# Antibody side-chain swaps against a bacterial manganese transport regulator

Target, the manganese transport regulator: MTGNKEDYLKIIYELGGESKKVSNKEIAEGLGISPPSVSEMVKKLLKEGYVEYTSYQGVSLTEAGLKEAMKIRKRHLLWEVFLAEKLGYDIEDIHEEAEKLEHITSPKLEEHLDRFLNYPEFCPHGSRIRFKEEEN

Starting antibody Fv, heavy and light variable domains: VH: QVKLVQSGAEVKKPGASVKVSCKASGYISDGDVFAWVRQAPGQGLEWIGEIILLLDQENYAQKFQGRATMTADTSTSTVYMELSSLRSEDTAVYYCARSYFQFTPLHVWGQGTTVTVSS VL: DIQMTQSPSSLSASVGDRVTITCQASQDISSDLNWYQQKPGKAPKLLIYYASTLYSGVPSRFSGSGSGTDYTFTISSLQPEDIATYYCQQSAYGPLTFGGGTKVEIK

A model of the two together, with the target as the first chain:
């Protein structure tokens, strides 16, 4: 999975794409890019099985797309906690650095980072990092 | 610099069919969407439908459902619209136009094809 | 189907005048609204998409605004080459639908 594809899946999730359709306009605005660029990437995500398309409404995440989106979102937020709390980054600067780090974070690194931070509930900006799971 | 070039004018009798072609000057990709819009003499624009190449899917306005058929030949960069059971009120200029997948504004238009239906 | 009511159906103005055209949708279209220009004998040409975004190469005297059901297209200073019919079009719901058009002429 490329870092560019991961950014799309993350923004689609943040816009509610687990349960609703997310439009080209919303994605373009959320990523600060042109609508034709969004169209090109959404086509790739559709072909690879990460999103589903509904005419005139937009895309939603498949089960595979949701899994990838949540994984990348968690890595991003864990890095924000680390950069702010352990390395002393100004809160204004943590997002940009976390965006770079999230795309190169292995599952092993993610697990060790999460444990090191003592399983934080919220990032420095107040976003919830983990959601309550059902038992089992 | 992408252009859409349509086939020439057609004169048809009521009850016949017409097939209008629309050739892209560049290579069409499976990410493209082609729409057909018509304009009767002195009237406004009317959307007929579209073909979404990526999904091999067509959407038609209800008025044209069952009479309009859209197809594409990617090897020749050409899309087609066929309209059957022609009536005099189908006399119009027929435009093809192009958008990107999931981006509906029609940013490229063909020159139009005049179809005249008369006895 | 979404009905698009465009006003006025025609107008005359002088070169340099501000021209305003309105477009009303029969239901909320969430700013998924395009504006096209059609000169006599020519195909339509995209000017504005998403209600307010100027298409590449379109002069800055053209602008759009609005949300929900109510949209406005403006030519800040009418030029002789702007003689045309202007159409709004919604893209929120199939079938895609156009307004009835506004013919703009010079006095």
């Amino acid at each position: 999975m490329t870092g560019n594809k991961e950014d799309y899946l993350k923004i689609i999730y943040e816009l509610g794409g687990e349960s609703k359709k997310v439009s080209n306009k919303e994605i373009a605005e959320g990523l600060g890019i042109s609508p034709p660029s969004v169209s090109e990437m959404v086509k790739k995500l559709l072909k690879e099985g990460y999103v589903e398309y509904t005419s005139y409404q937009g895309v939603s995440l498949t089960e595979a797309g949701l899994k990838e989106a949540m994984k990348i979102r968690k890595r991003h937020l864990l890095w924000e906690v680390f950069l702010a709390e352990k390395l002393g980054y100004d809160i204004e600067d943590i997002h940009e650095e976390a965006e770079k780090l999230e795309h190169i974070t292995s599952p092993k690194l993610e697990e060790h980072l999460d444990r090191f931070l003592n399983y934080p509930e919220f990032c420095p900006h107040g976003s919830r990092i983990r959601f309550k799971e059902e038992e089992n | 610099q992408v252009k859409l070039v349509q086939s020439g004018a057609e004169v048809k009798k009521p009850g016949a069919s017409v097939k209008v072609s629309c050739k892209a000057s560049g290579y069409i990709s499976d990410g493209d969407v082609f729409a057909w819009v018509r304009q009767a003499p002195g009237q406004g624009l009317e959307w007929i439908g579209e073909i979404i190449l990526l999904l091999d899917q067509e959407n038609y306005a209800q008025k044209f459902q069952g009479r309009a058929t859209m197809t594409a030949d990617t090897s020749t960069s050409t899309v087609y619209m066929e309209l059957s059971s022609l009536r005099s009120e189908d006399t119009a200029v027929y435009y093809c136009a192009r958008s990107y997948f999931q981006f509906t504004p029609l940013h490229v238009w063909g020159q139009g094809t005049t179809v005249t239906v008369s006895s | 189907d979404i009905q698009m009511t465009q006003s006025p159906s025609s107008l005359s103005a002088s070169v340099g005048d501000r021209v305003t055209i309105t477009c009303q949708a029969s239901q909320d279209i969430s700013s998924d609204l395009n504006w096209y220009q059609q000169k006599p004998g020519k195909a339509p040409k995209l000017l504005i998409y998403y209600a307010s975004t100027l298409y590449s190469g379109v002069p800055s005297r053209f602008s759009g605004s609005g949300s929900g059901t109510d949209y406005t297209f403006t030519i800040s200073s009418l030029q002789p080459e702007d003689i045309a019919t202007y159409y709004c079009q919604q893209s929120a719901y199939g079938p895609l639908t156009f307004g009835g058009g506004t013919k703009v002429e010079i006095k």

Numbering is sequential along each chain, and antibody residues are labelled heavy or light. All structures and binding effects described here are computed, and none is measured.

The target site comprises helical residues Asn24, Lys25, Pro35, Pro36, Ser39, Val42, Lys43, Leu46 and Lys47, strand residue Tyr53, and loop residues Ser55 and Tyr56.

At the start, heavy Asp30 forms a salt bridge with target Lys47, while heavy Glu50 and Gln57 hydrogen-bond to target Tyr56 and Ser55, respectively. Heavy Leu54, Leu55, Phe101 and Gln102 cover the patch formed by target Leu46, Lys47 and Tyr53. Light Tyr50 rests against target Pro35.

## Trial 1: heavy Ile100, Asn102 and Tyr103

Isoleucine in place of heavy Tyr100, asparagine in place of heavy Gln102 and tyrosine in place of heavy Phe103 are expected to hurt greatly. Of these CDR-H3 residues, only Gln102 originally makes firm contact, with target Tyr53. The variant has no reliable pose, so the cause is unresolved.

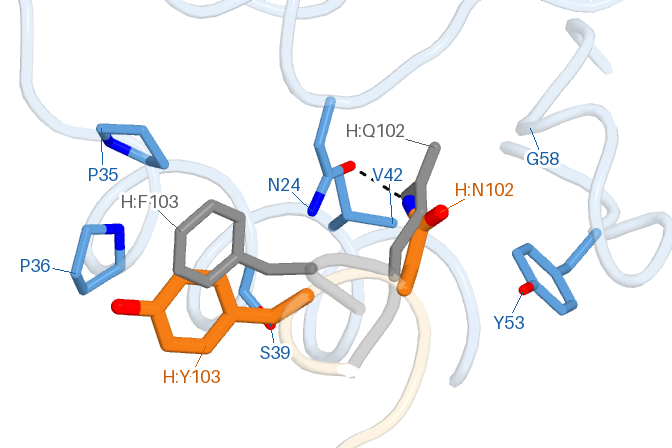
Heavy Asn102 and Tyr103 near target Asn24, Ser39 and Tyr53, with old side chains gray, new ones orange and target residues blue. Throughout, dashed lines are the polar contacts of just the one model drawn; the description keeps to bonds found in a majority of the models.

## Trial 2: heavy Gln29 and Met59, light Gln50

With glutamine in place of both heavy Ser29 and light Tyr50, and methionine in place of heavy Asn59, binding is far less likely, by the model. Losing the ring against target Pro35 may matter, but no dependable pose confirms this.

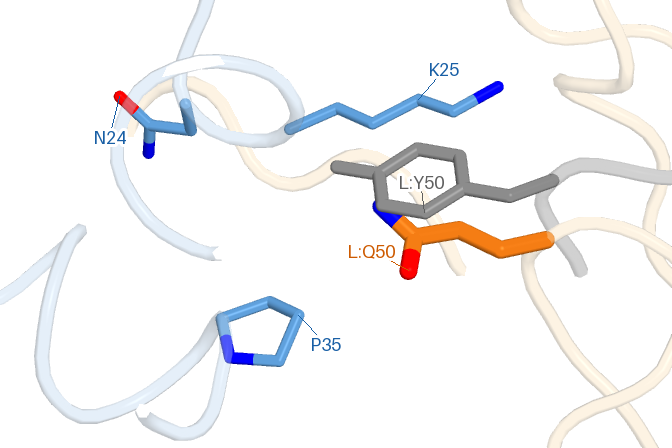
Light Gln50 with target Asn24, Lys25 and Pro35.

## Trial 3: heavy His100 and Tyr103

Histidine in place of heavy Tyr100 and tyrosine in place of heavy Phe103 are expected to hurt severely. Tyr100 has no stable partner and Phe103 only grazes target Asn24 and Ser39, so the old contacts do not explain why the pose becomes uncertain.

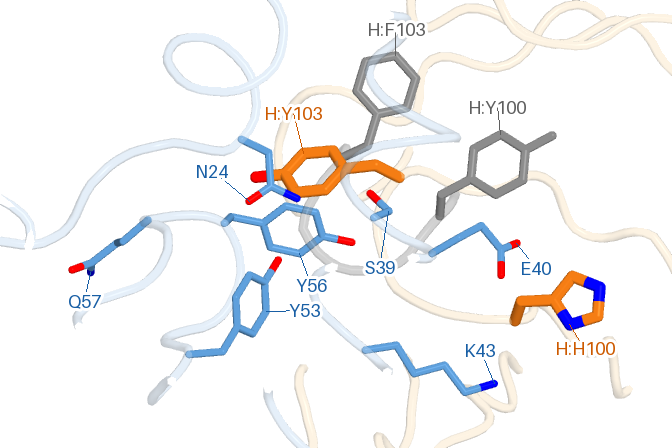
Heavy His100 and Tyr103 with target Asn24, Ser39, Glu40 and Lys43.

## Trial 4: heavy Asn100 and Asn103

Asparagine in place of both heavy Tyr100 and Phe103 leaves predicted binding about the same. Heavy Asn100 hydrogen-bonds to target Glu40 and makes a backbone hydrogen bond with target Lys43, while heavy Asn103 stays peripheral. Light Ser30 gains a hydrogen bond to target Lys25. These bonds may only repay the cost of displacing water, and the swaps are not kept.

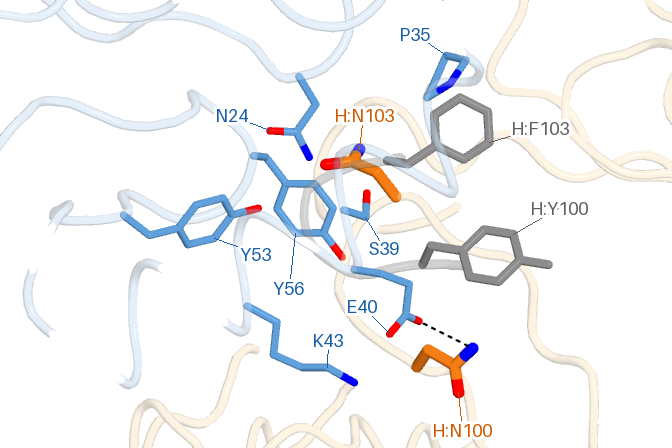
Heavy Asn100 and Asn103 with target Ser39, Glu40 and Lys43.

## Trial 5: heavy Ser31 and Leu100, light His50

Serine in place of heavy Gly31, leucine in place of heavy Tyr100 and histidine in place of light Tyr50 make binding much less likely, by the model. Histidine may cover target Pro35 less well than tyrosine, although the variant cannot be placed reliably.

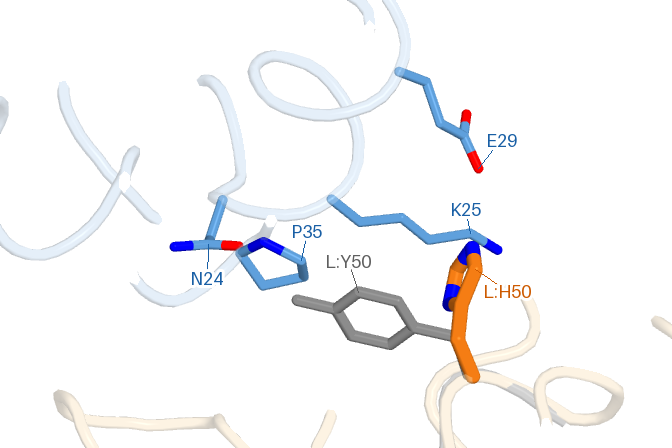
Light His50, overlaid on the earlier pose, with target Lys25 and Pro35.

## Trial 6: light Lys31 and His50

Lysine in place of light Ser31, with histidine in place of light Tyr50, is expected to hurt badly. No trustworthy pose emerges. Light Ser31 has no lasting contact to lose, which again suggests a role for the tyrosine on target Pro35.

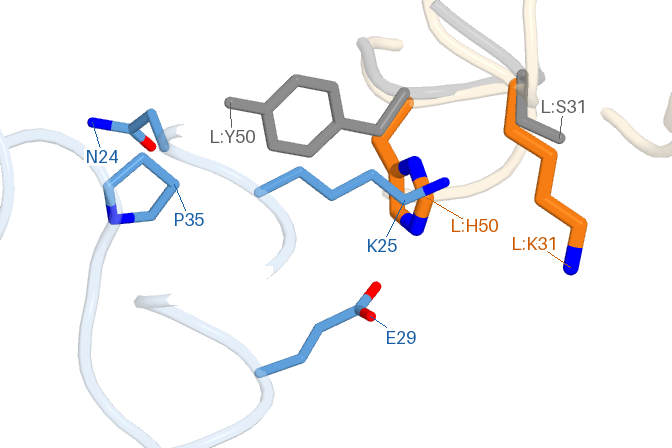
Light Lys31 and His50, overlaid on the earlier pose, with target Lys25, Glu29 and Pro35.

## Trial 7: light Ile30 and Val50

A variant with isoleucine in place of light Ser30 and valine in place of light Tyr50 is far less likely to bind, by the model. Its pose is uncertain. The serine only brushes target Lys25, and valine may be too short to cover target Pro35.

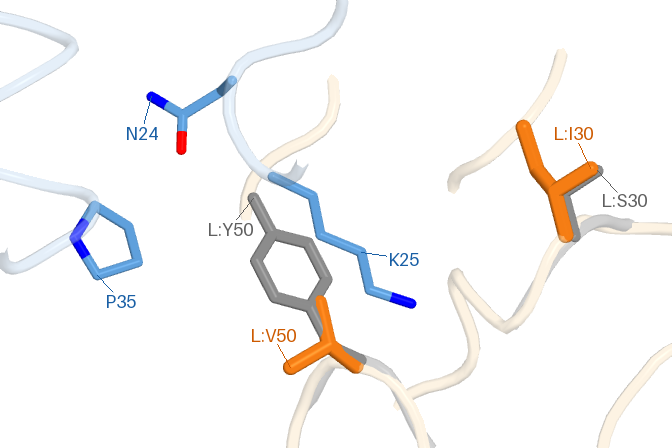
Light Ile30 and Val50, overlaid on the earlier pose, with target Lys25 and Pro35.

## Trial 8: heavy Pro54 and Met100, light Phe50

Proline in place of heavy Leu54, methionine in place of heavy Tyr100 and phenylalanine in place of light Tyr50 are expected to hurt greatly. The light-chain ring survives, yet no clear pose results. Proline could disturb CDR-H2 packing against target Leu46 and Lys47, but its effect is not isolated.

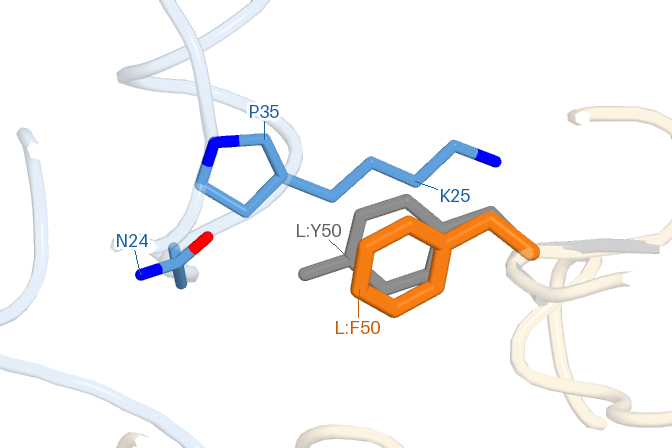
Light Phe50, overlaid on the earlier pose, with target Asn24 and Pro35.

## Trial 9: heavy Gln50 and Met100

Given glutamine in place of heavy Glu50 and methionine in place of heavy Tyr100, the model finds binding much less likely. A neutral amide may accept the hydrogen bond from target Tyr56 less well than a carboxylate, though the new pose is unresolved. The starting design remains the running best.

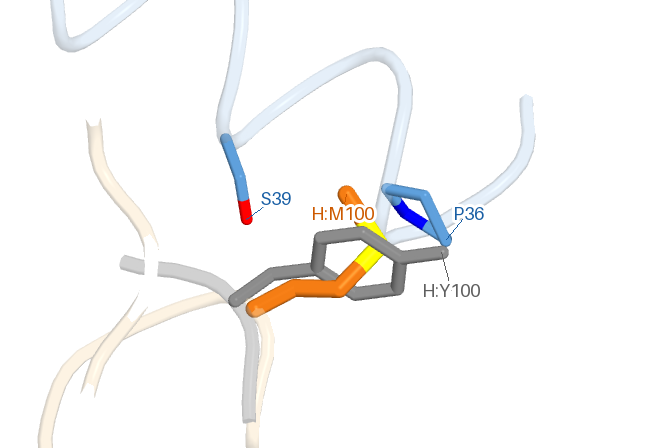
Heavy Met100, overlaid on the earlier pose, with target Pro36 and Ser39.

## Trial 10: heavy Glu57 and Trp101, light Pro94

Glutamate in place of heavy Gln57, tryptophan in place of heavy Phe101 and proline in place of light Gly94 are expected to help, giving a new running best. Heavy Glu57 keeps the hydrogen bond to target Ser55. The larger tryptophan ring retains target Leu46 and Tyr53 and also reaches Ser39 and Lys43. Light Pro94 lies against target Tyr56, which glycine hardly reaches. Broader packing plausibly explains the gain, though no single swap can be credited.

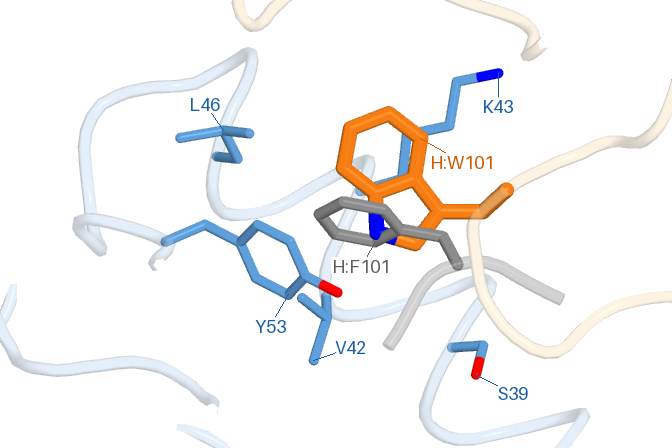
Heavy Trp101 with target Ser39, Val42, Lys43, Leu46 and Tyr53.

## Trial 11: heavy Asn102 and Val105

With asparagine in place of heavy Gln102 and valine in place of heavy Pro105, binding is more likely, by the model, and both are kept. In the preceding design, the glutamine hydrogen-bonds to target Tyr53, Ser55 and the Tyr56 backbone. The shorter asparagine bonds to target Asn24 and Ser39 instead, and heavy Trp101 gains a bond to the target Ser39 backbone. Valine makes no steady contact but may let the loop settle differently.

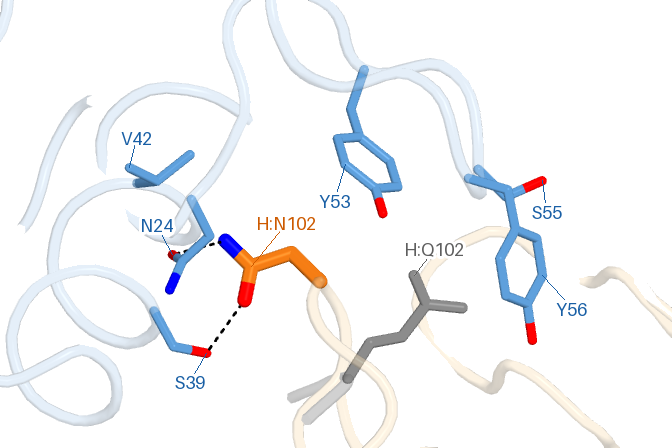
Heavy Asn102 with target Asn24, Ser39, Tyr53 and Ser55.

## Trial 12: heavy Gln50 and Glu55

Glutamine in place of heavy Glu50 and glutamate in place of heavy Leu55 are expected to hurt severely. One swap neutralizes a partner of target Tyr56, and the other puts charge where leucine meets target Tyr53. Without a reliable pose, either could be responsible.

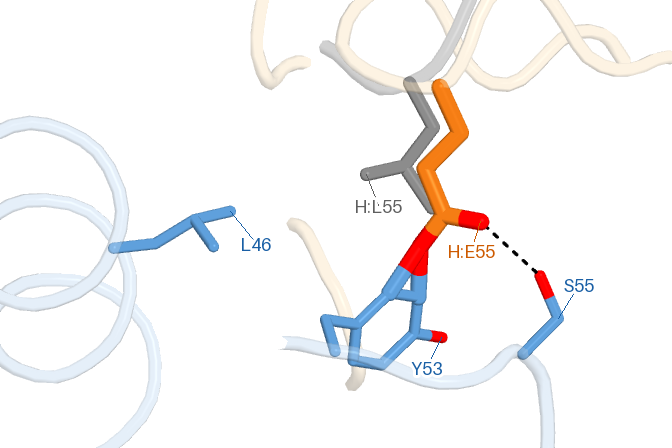
Heavy Glu55 with target Leu46, Tyr53 and Ser55.

## Trial 13: heavy Pro104, light Asn30

Proline in place of heavy Thr104 and asparagine in place of light Ser30 make binding more likely, by the model, and join the running best. Proline trades a hydrogen bond to target Tyr56 for packing, a common pairing with aromatic rings. Light Asn30 adds a backbone hydrogen bond with target Lys25. Salt bridges also appear from light Asp32 to target Lys25 and from heavy Asp30 to target Lys43, and may contribute.

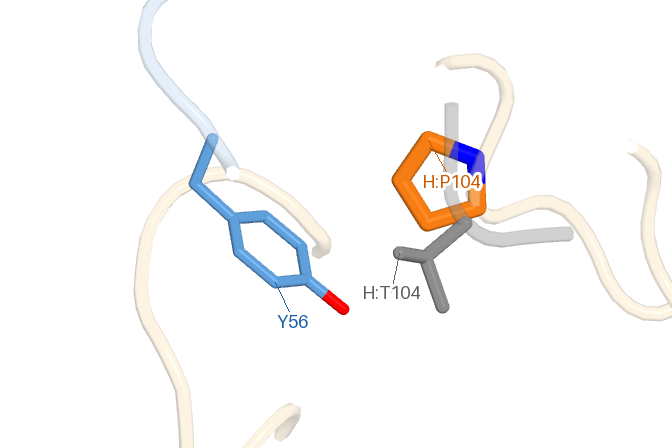
Heavy Pro104 with target Tyr56.

## Trial 14: light Asp31 and Gln49

Aspartate in place of light Ser31 and glutamine in place of light Tyr49, a framework residue, are expected to hurt. The aspartate only skims target Lys25. Both light positions 49 and 50 lose their packing against target Pro35, which may explain the decline.

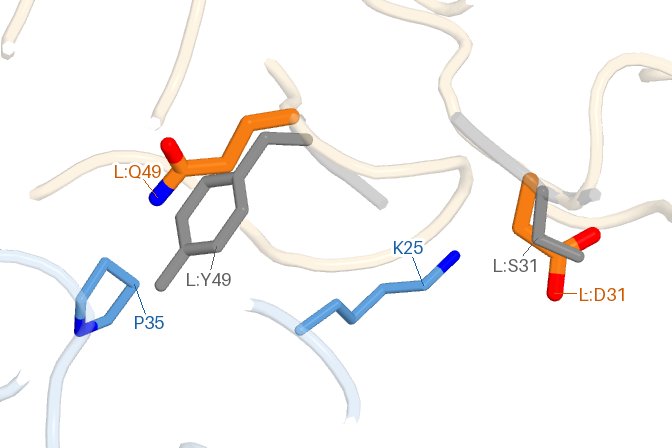
Light Asp31 and Gln49 with target Lys25 and Pro35.

## Trial 15: heavy Tyr32 and Asp107, light Tyr92

Tyrosine in place of both heavy Asp32 and light Ala92, with aspartate in place of heavy His107, is expected to make little difference. The heavy positions lack steady contacts before and after, and light Tyr92, like alanine, merely grazes target Tyr56. The running best is unchanged.

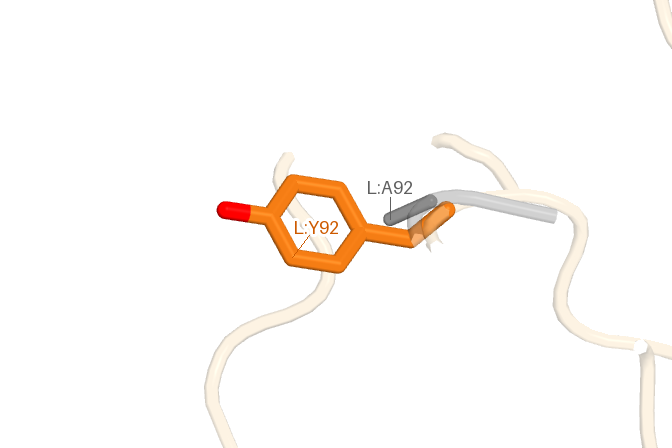
Light Tyr92, with no target residue close enough to draw.

## Trial 16: heavy Met59, light Trp32

Methionine in place of heavy Asn59 and tryptophan in place of light Asp32 leave the design far less likely to bind, by the model. Methionine gains packing against target Tyr56, but tryptophan forfeits the salt bridge to target Lys25, probably the greater effect.

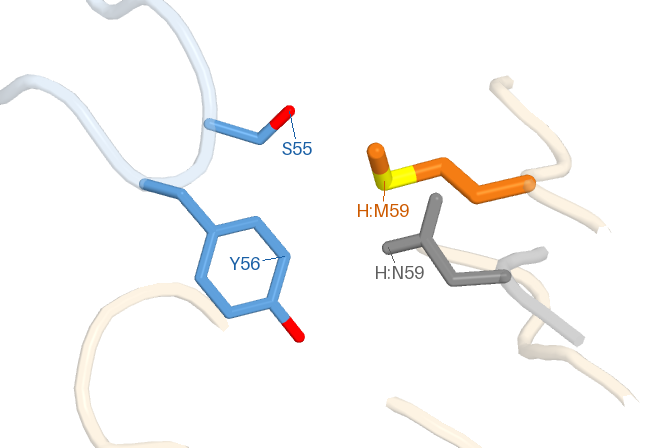
Heavy Met59 with target Ser55 and Tyr56.

## Trial 17: heavy Asp50 and Lys104

Aspartate in place of heavy Glu50 and lysine in place of heavy Pro104 are expected to hurt greatly. The shorter acid keeps its hydrogen bond to target Tyr56 but loses its packing, while lysine still lies against that ring. Light Asp32 and Tyr50 lose their bonds to target Lys25 and Asn24, suggesting a wider shift.

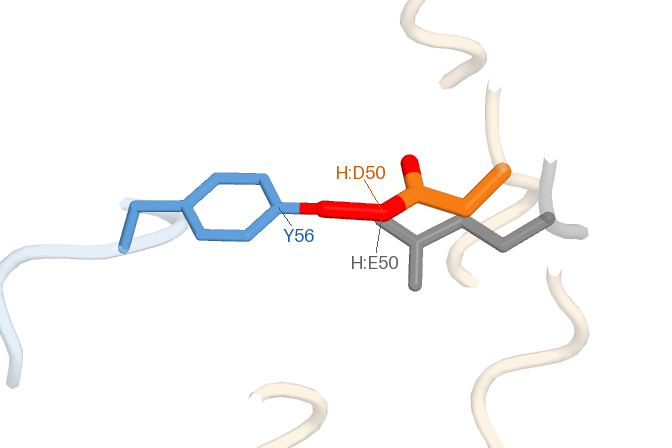
Heavy Asp50 with target Tyr56.

## The final design and what the target favors

The overall best combines the swaps of trials 10, 11 and 13: VH: QVKLVQSGAEVKKPGASVKVSCKASGYISDGDVFAWVRQAPGQGLEWIGEIILLLDEENYAQKFQGRATMTADTSTSTVYMELSSLRSEDTAVYYCARSYWNFPVLHVWGQGTTVTVSS VL: DIQMTQSPSSLSASVGDRVTITCQASQDINSDLNWYQQKPGKAPKLLIYYASTLYSGVPSRFSGSGSGTDYTFTISSLQPEDIATYYCQQSAYPPLTFGGGTKVEIK

By the model, it is far more likely to bind than the starting design, with moderate confidence in its interface.

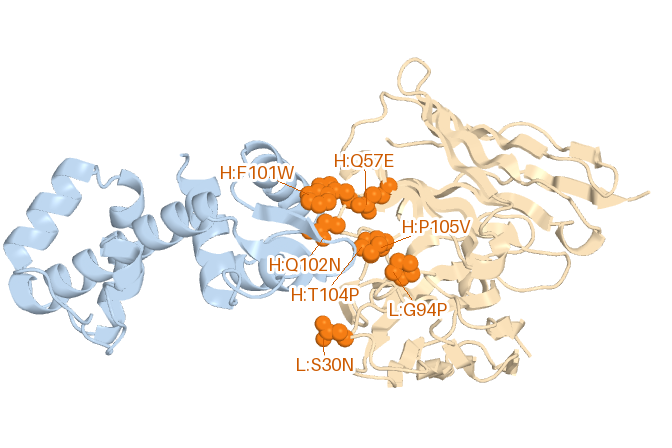
The final complex, with the target pale blue, the antibody pale orange and changed side chains as orange spheres.

The predictions favor a large aromatic at heavy 101 against target Val42, Lys43, Leu46 and Tyr53, supported by heavy Leu54, Leu55 and a short amide at heavy 102. Around target Tyr56, they favor glutamate at heavy 50 and prolines at heavy 104 and light 94. Target Pro35 and Pro36 suit aromatic cover from light Tyr49 and Tyr50 and heavy Tyr100 and Phe103. Acids at heavy 30 and light 32 pair with the target's lysines, while heavy Glu57 and light Asn30 supply hydrogen bonds.

The predictions disfavor replacing light Tyr49 or Tyr50, neutralizing or shortening heavy Glu50, putting charge at heavy 55 or 104, and trading light Asp32 for bulk. Because every trial combines swaps, these preferences for individual positions remain inferences.